Side-chain preferences of a minibinder against a Pedobacter ECF sigma factor

A phenylalanine near the target's C-terminus is the only aromatic residue of the binding site, a largely helical surface on which aliphatic side chains lie among charged and polar ones. The target is an RNA polymerase sigma-70 factor of the ECF subfamily from Pedobacter, and the binder is a three-helix protein of 65 residues.

Target sequence: MATGVRDFKQLYLDFYAALCYFAFNIVGDQDEAEDIVEDVFLKLLHGKQKDTADENIRAYLYTATRNSCLNHIKTTTRAKERQWHYNAELPAEEQAWVNQLIKAEVLREIMIEIDKLPGHTGKIIRMSYFEGMKNEEISEMLGISIQTVKNLKSKGISSLRSCLKPEVFALFMLVYGFKSL

Starting binder: PSRLERLYLRLAPFDPEAAEKFKRQALKASPEEREAMLEILETAVDYVERKLREILGLIARGELQ

In silico complex, binder last:
């Protein structure tokens, strides 16, 4: 018997990072993206969507986030000066935002497994593949040798290959990390 | 068209940079390496197309008037 409070916290933990990634690719500003996503979760907490089946909650979260991003663009100072031009170019293409949604979902599945990796390994994968840091930069930031960075990165990729669905790992490598193939 | 070209054309609308990078590496690879790479590309493209159909279906249900 899961309570609404416990289910809400788990939804937040499961989706927050992916929804922020998705929103950022629409609005182009990290702080605005986070504010939009937090507002979506606030509406979920107060809304009638608590009766929604778990499979439909994901669709609600992405649709609500997309709609909030579009409304944000229309109502900002930038939107007031260029509102129809920006909206017509980005959100009018159904395929483009669905592609960003697919990438966000892949990111979510990958981050769940990255967060299970021990020690510095998960952090190194994040720094290398999602933040674009070079091995030398990671070595300096974490205070470990470049060879240790290389070894942990290799171990991390091997672990992800074994625990991710083959399709998710294939897409991860194609979109985020291509050099291991 | 070749298998590589067909799969490239299916990936490119989703991620044109990834498609181009993969195509370049596949053309440099040995025939055996290229076949393994094409299996990975096909797996990824099949997944993208399944997720696209799934998400468009969810959008249709979640966007009721």
């Amino acid at each position: 018997m899961a309570t609404g409070v416990r289910d809400f916290k788990q939804l937040y933990l499961d989706f927050y990072a992916a929804l922020c990634y998705f929103a950022f690719n629409i609005v182009g500003d990290q702080d605005e993206a986070e504010d939009i996503v937090e507002d979506v979760f606030l509406k979920l907490l107060h809304g009638k969507q608590k009766d929604t089946a778990d499979e439909n909650i994901r669709a609600y979260l992405y649709t609500a986030t997309r709609n909030s991003c579009l409304n944000h663009i229309k109502t900002t100072t930038r939107a007031k000066e260029r509102q129809w031009h920006y909206n017509a170019e980005l959100p009018a293409e159904e395929q483009a935002w669905v592609n960003q949604l697919i990438k966000a979902e892949v990111l979510r599945e990958i981050m769940i497994e990255i967060d299970k990796l021990p020690g510095h390994t998960g952090k190194i994968i994040r720094m290398s593949y999602f933040e674009g840091m070079k091995n030398e930069e990671i070595s300096e930031m974490l205070g470990i040798s470049i060879q240790t960075v290389k070894n942990l990165k290799s171990k991390g990729i091997s672990s992800l290959r074994s625990c991710l669905k083959p399709e998710v790992f294939a897409l991860f490598m194609l979109v985020y990390g291509f050099k291991s193939l | 068209p070749s298998r590589l070209e067909r799969l490239y054309l299916r990936l490119a609308p989703f991620d044109p940079e990834a498609a181009e990078k993969f195509k370049r590496q596949a053309l440099k690879a040995s025939p055996e390496e290229r076949e393994a790479m094409l299996e990975i590309l096909e797996t990824a493209v099949d997944y993208v197309e399944r997720k696209l159909r799934e998400i468009l279906g969810l959008i249709a249900r979640g966007e009721l008037q």

All structures and binding changes described here are computational predictions, not experimental observations. In the starting complex, binder F14 and D15, at the end of helix 1 and in the loop beyond it, meet target K103. Helix 2 covers target F178, while helix 3 runs across target L174, A170, L171, I102 and V98. Each variant is compared with the template, the best design up to that point, which is initially the starting binder.

1. I40→R, in helix 3, is predicted to be harmless. The isoleucine rests against target A170, whereas the arginine only grazes it. Elsewhere, binder F14 gains a backbone hydrogen bond to target K103 and binder Q25 leaves target F178. Small gains and losses may cancel, and the template keeps I40.

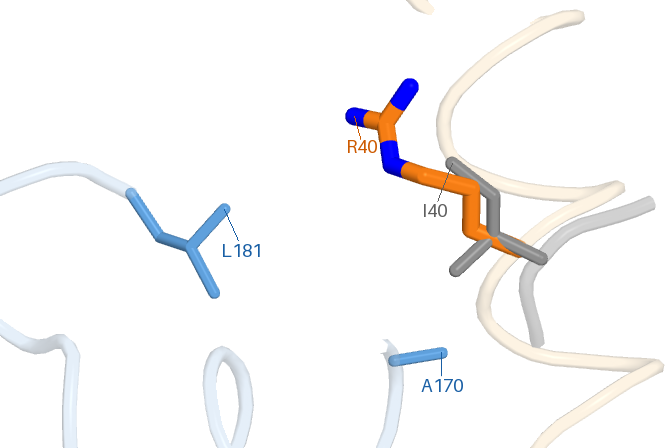
I40→R beside target A170 and L181, with the old side chain in gray, the new one in orange and target residues in blue. The close-ups each come from a single predicted structure, whose polar contacts are dashed; the text counts only contacts that most of the models share.

2. K51→L and R61→Q, both in helix 3, together leave predicted affinity about the same. Leucine retains the lysine's contact with target I102 and removes a positive charge from the vicinity of target R58, while neither residue at position 61 engages the target steadily. Relieving the apparent repulsion brings no evident benefit in this pair, and neither change is kept.

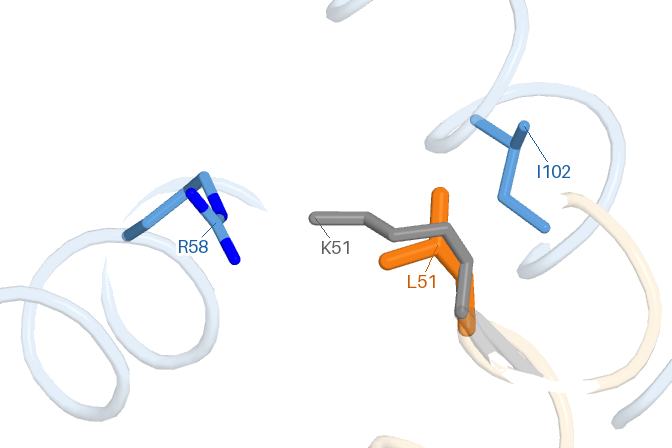
K51→L with target R58 and I102.

3. K21→I, in helix 2, is predicted to improve binding. The lysine lies against target F178; the isoleucine contacts both F178 and K179, and binder E17 gains a salt bridge to K179. A branched hydrocarbon plausibly suits the aromatic ring, and removing a positive charge may let the target lysine approach. This variant becomes the template.

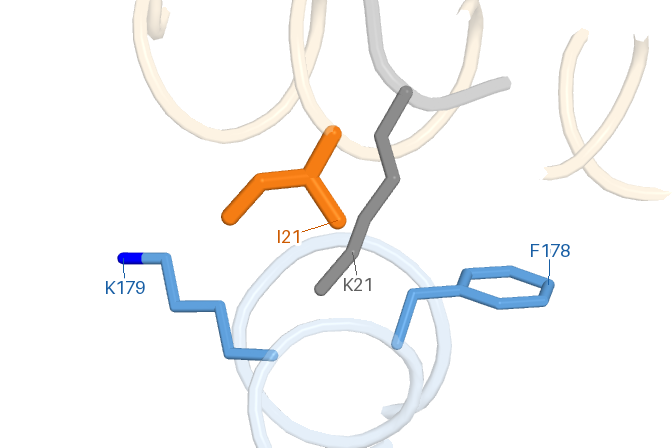
K21→I with target F178 and K179.

4. Predicted affinity is lower with T43→A in helix 3. Threonine spans target E167 and A170, but alanine reaches only E167. Binder F14 also loses its contact with target L171, and binder E17 its salt bridge. The threonine probably fills space beside A170 that a lone methyl group cannot, and it stays.

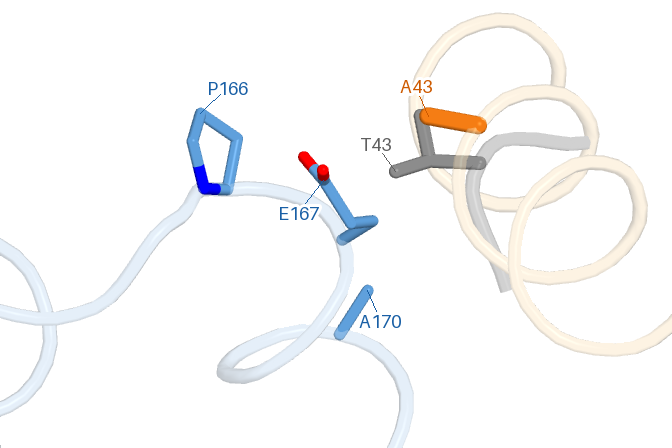
T43→A with target P166, E167 and A170.

5. A18→G, in helix 2, is predicted to be harmful. Alanine makes only marginal contact with target L174, as glycine does with target K179, and farther away binder I55 parts from target L101. The local contacts explain little, so the cost may lie in glycine's tendency to destabilize helices. A18 is retained.

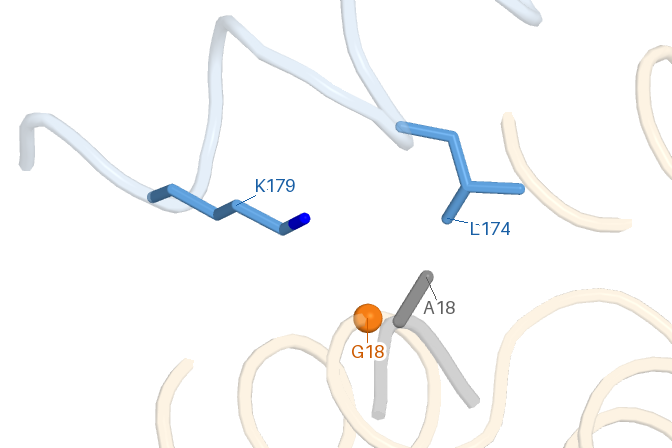
A18→G with target L174 and K179.

6. The helix 3 pair M37→V and L52→I is predicted to impair binding. Methionine extends to target F178, whereas the shorter valine has no stable partner. At position 52, isoleucine keeps target V98 and exchanges Q95 for I102. Reduced cover of F178 is one possible cause, and the addition of two β-branched residues to a helix is another. The effects cannot be separated, and both changes are dropped.

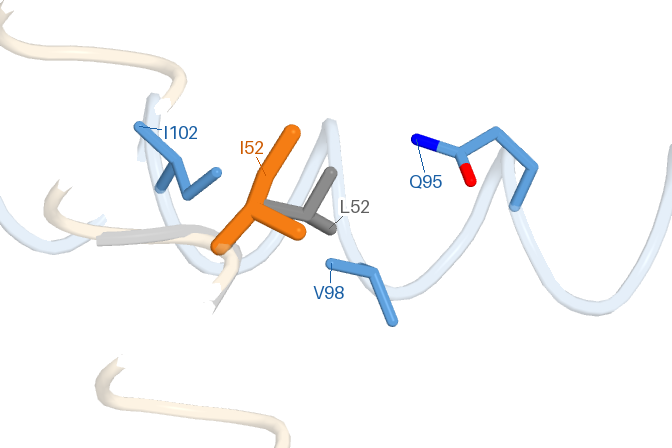
L52→I with target Q95, V98 and I102.

7. With E17→L and A18→V together in helix 2, predicted affinity is lower. Valine sits more closely against target L174 than alanine does, but leucine gives up the glutamate's packing and salt bridge with target K179, and binder I21 loses K179 as well. Either the missing charge or the added bulk could disturb this edge of the interface. The template is unchanged.

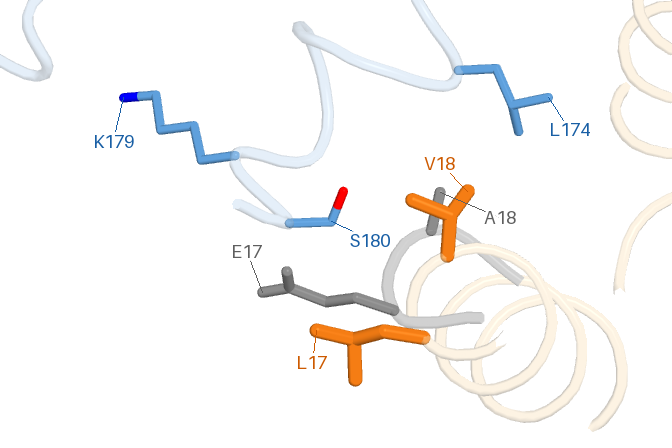
E17→L and A18→V with target L174, K179 and S180.

8. L41→R, in helix 3, is predicted to be severely harmful. The leucine contacts target L174, and with arginine the binder cannot be placed reliably, so no new contacts can be described. A long, charged side chain is probably hard to accommodate in these hydrophobic surroundings. The change is discarded.

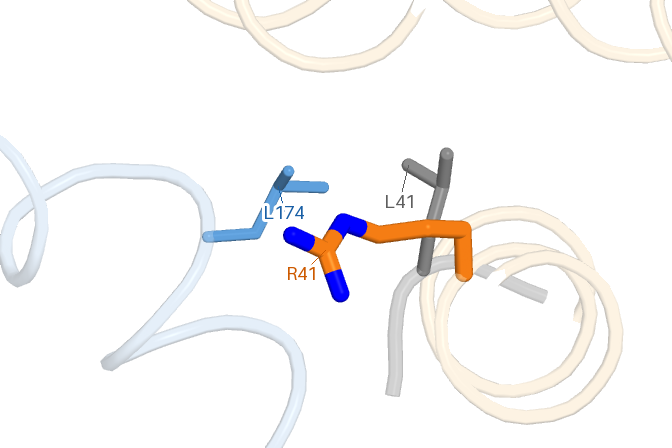
L41→R with target L174.

9. Combining I40→E and T43→Y in helix 3 is predicted to impair binding. The glutamate forms a salt bridge with target R161 and the tyrosine stays against target E167, but both positions lose their packing with target A170. Binder F14 also separates from target L171. The new ion pair apparently fails to offset these losses, although neither change can be blamed individually, and neither is carried forward.

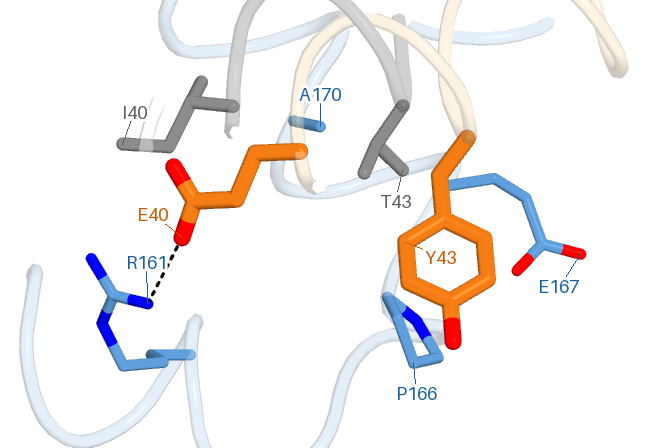
I40→E and T43→Y with target R161, P166, E167 and A170.

10. A44→W, in helix 3, lowers predicted affinity. Alanine fits against target A170 and L171, whereas tryptophan reaches I102, K103, V106, L171 and L174 from a shifted pose. Binder P13 loses its backbone hydrogen bond to target N99, and binder F14 loses target I102 and K103. The indole seems too large for this close approach of helices, winning its contacts at the expense of others. The template keeps A44.

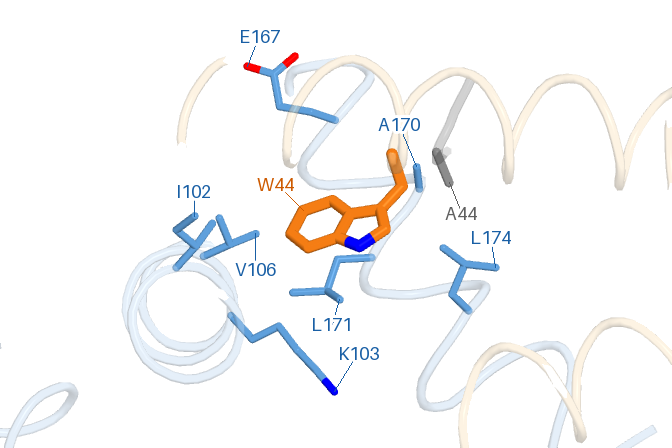
A44→W with target I102, K103, V106, E167, A170, L171 and L174.

11. D15→M in the loop after helix 1, combined with the reversion I21→K, is predicted to be harmful. In the template, the aspartate forms a salt bridge with target K103 and the isoleucine contacts target F178 and K179; the variant yields no dependable arrangement to compare. It differs from the starting binder only at position 15, however, which suggests that the aspartate helps to locate the binder, at least when K21 is present. Both changes are set aside.

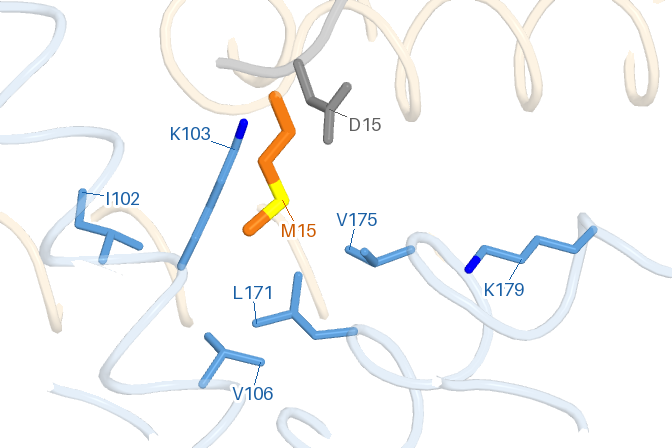
D15→M with target I102, K103, V106, L171, V175 and K179.

12. E17→Q, in helix 2, is predicted to be harmless. The glutamate's packing and salt bridge with target K179 give way to a glancing contact from the neutral amide. This ion pair therefore seems to contribute little, as is common where water competes for charged groups. The template retains E17.

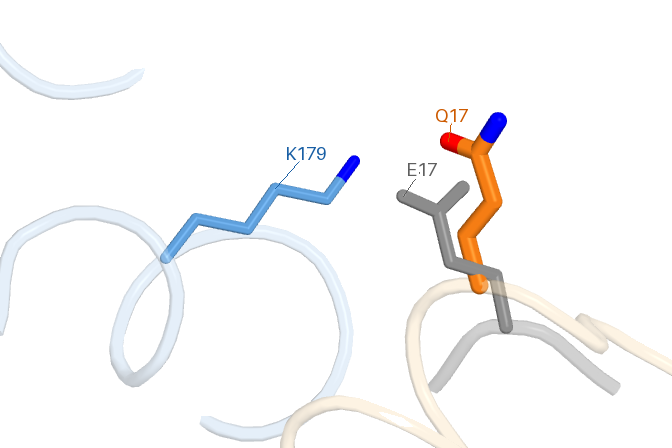
E17→Q with target K179.

13. Predicted affinity is essentially unchanged by A18→N in helix 2. Where alanine skims target L174, asparagine lightly touches L174, V175 and K179. Binder Q25 gains target L181, while binder E17 loses its hold on K179. The position evidently tolerates a modest polar side chain, consistent with the glycine penalty arising from backbone flexibility. The change is not adopted.

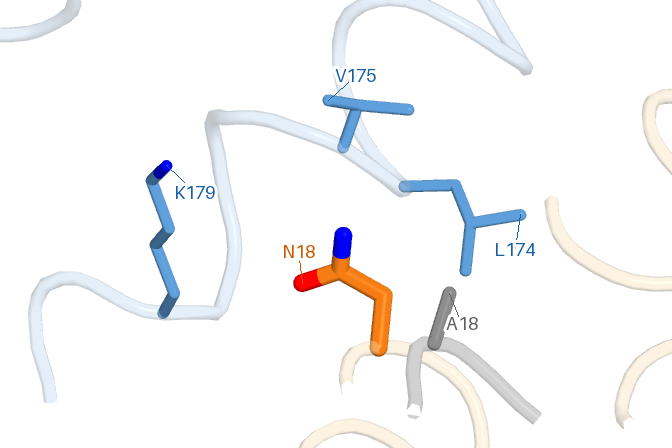
A18→N with target L174, V175 and K179.

14. T43→D, in helix 3, is predicted to impair binding. Aspartate remains against target E167 but loses the threonine's contact with A170, and binder F14 again loses target L171. Repulsion from E167 may add to the cost, but the same two losses accompany alanine and tyrosine here, making poorer fit the likelier shared cause. T43 stays.

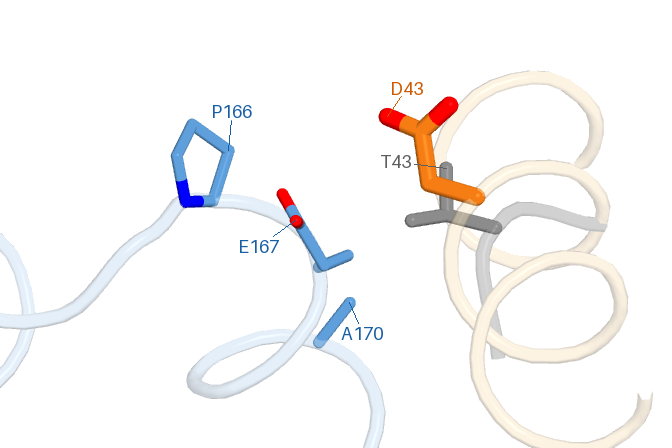
T43→D with target P166, E167 and A170.

15. Predicted affinity is higher with L52→Q in helix 3. Leucine contacts target Q95 and V98; glutamine lies against V98 and I102 and forms a hydrogen bond with N99. Nearby, binder K51 gains a salt bridge to target E105 and binder L56 meets V98, although binder I59 leaves target W97. Glutamine probably suits this mixed surface because its methylene groups preserve packing while its amide finds a polar partner. The variant becomes the template.

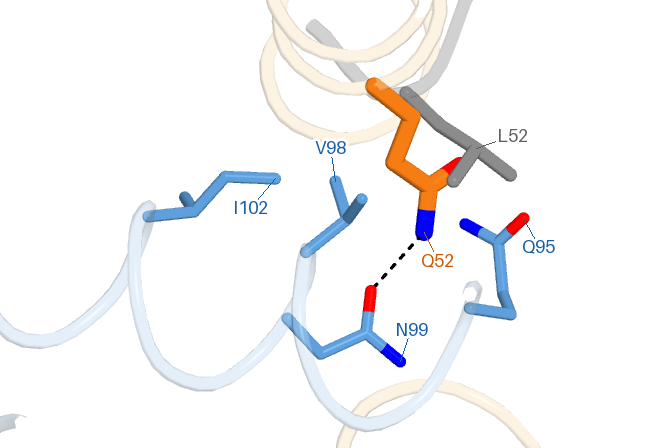
L52→Q with target Q95, V98, N99 and I102.

16. Y47→F in helix 3 and L64→E in the C-terminal tail are jointly predicted to be harmless. Phenylalanine keeps the tyrosine's contacts with target V106, E167 and L171, suggesting that the ring matters more than the hydroxyl. At position 64, faint contacts with target Y60 and T63 disappear. Neither change enters the template.

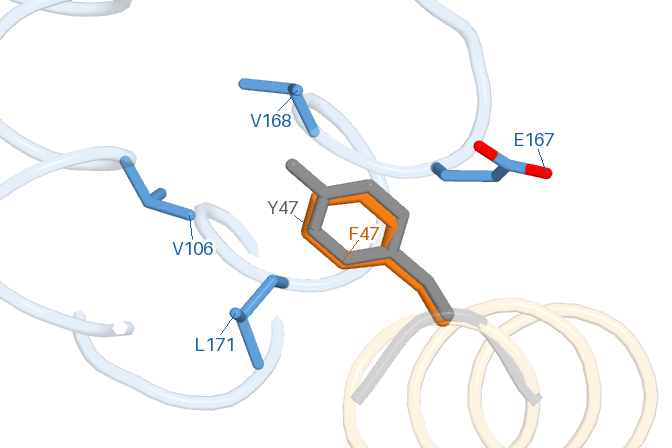
Y47→F with target V106, E167, V168 and L171.

17. L11→V in helix 1 together with L41→A in helix 3 is predicted to be helpful. Both leucines contact target L174; valine maintains that contact, while alanine only brushes it. Binder K51 loses its salt bridge to target E105 and binder Q52 its contact with target I102, so the contacts do not explain the gain. Smaller side chains may let the helices settle around L174, but neither change is tested alone. Both are kept.

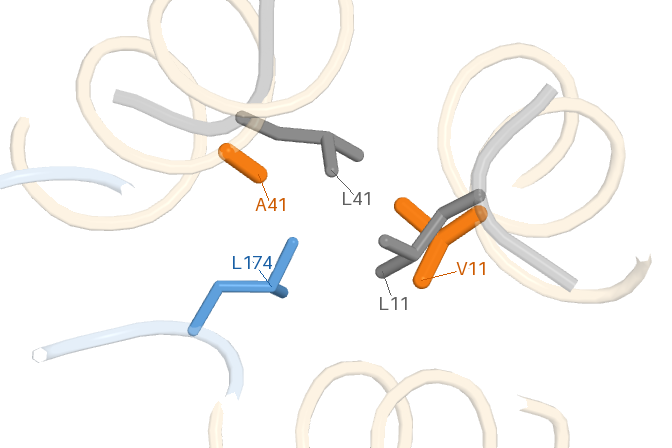
L11→V and L41→A with target L174.

The best design of the series carries L11→V, K21→I, L41→A and L52→Q. Its predicted binding is far better than that of the starting binder, and its interface is modelled with confidence.

Final binder: PSRLERLYLRVAPFDPEAAEIFKRQALKASPEEREAMLEIAETAVDYVERKQREILGLIARGELQ

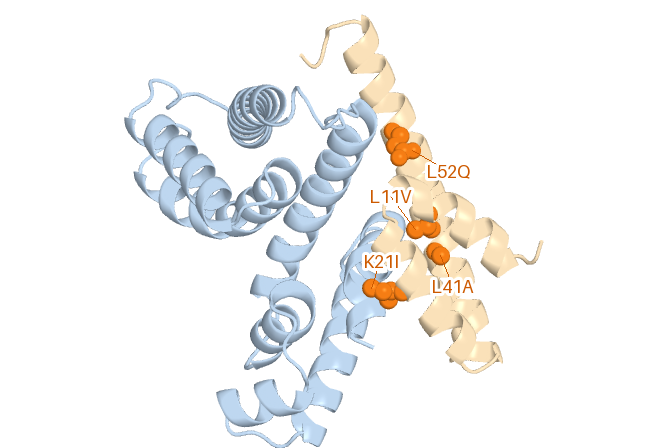
The final complex, with the target in pale blue, the binder in pale orange and the side chains that differ from the start as orange spheres.

The predictions favor a binder that covers the target's hydrophobic surface without crowding it. Binder I21, F22, M37 and I40 surround target F178, with isoleucine preferred to lysine at position 21. Binder F14, V48 and an aromatic ring at position 47 meet target L171, while binder I55 and L56 cover the region around target V98. Beside target A170 and L174, compact residues fare best: threonine at binder position 43, alanine at 44, and valine at 11 paired with alanine at 41.

The favored polar groups have specific partners, namely glutamine at binder position 52 for target N99 and, on less direct evidence, aspartate at 15 for target K103. The charge at binder position 17 appears dispensable. The predictions argue against glycine at 18, replacements at 43 that give up target A170, a bulky ring at 44 and, most strongly, arginine at 41.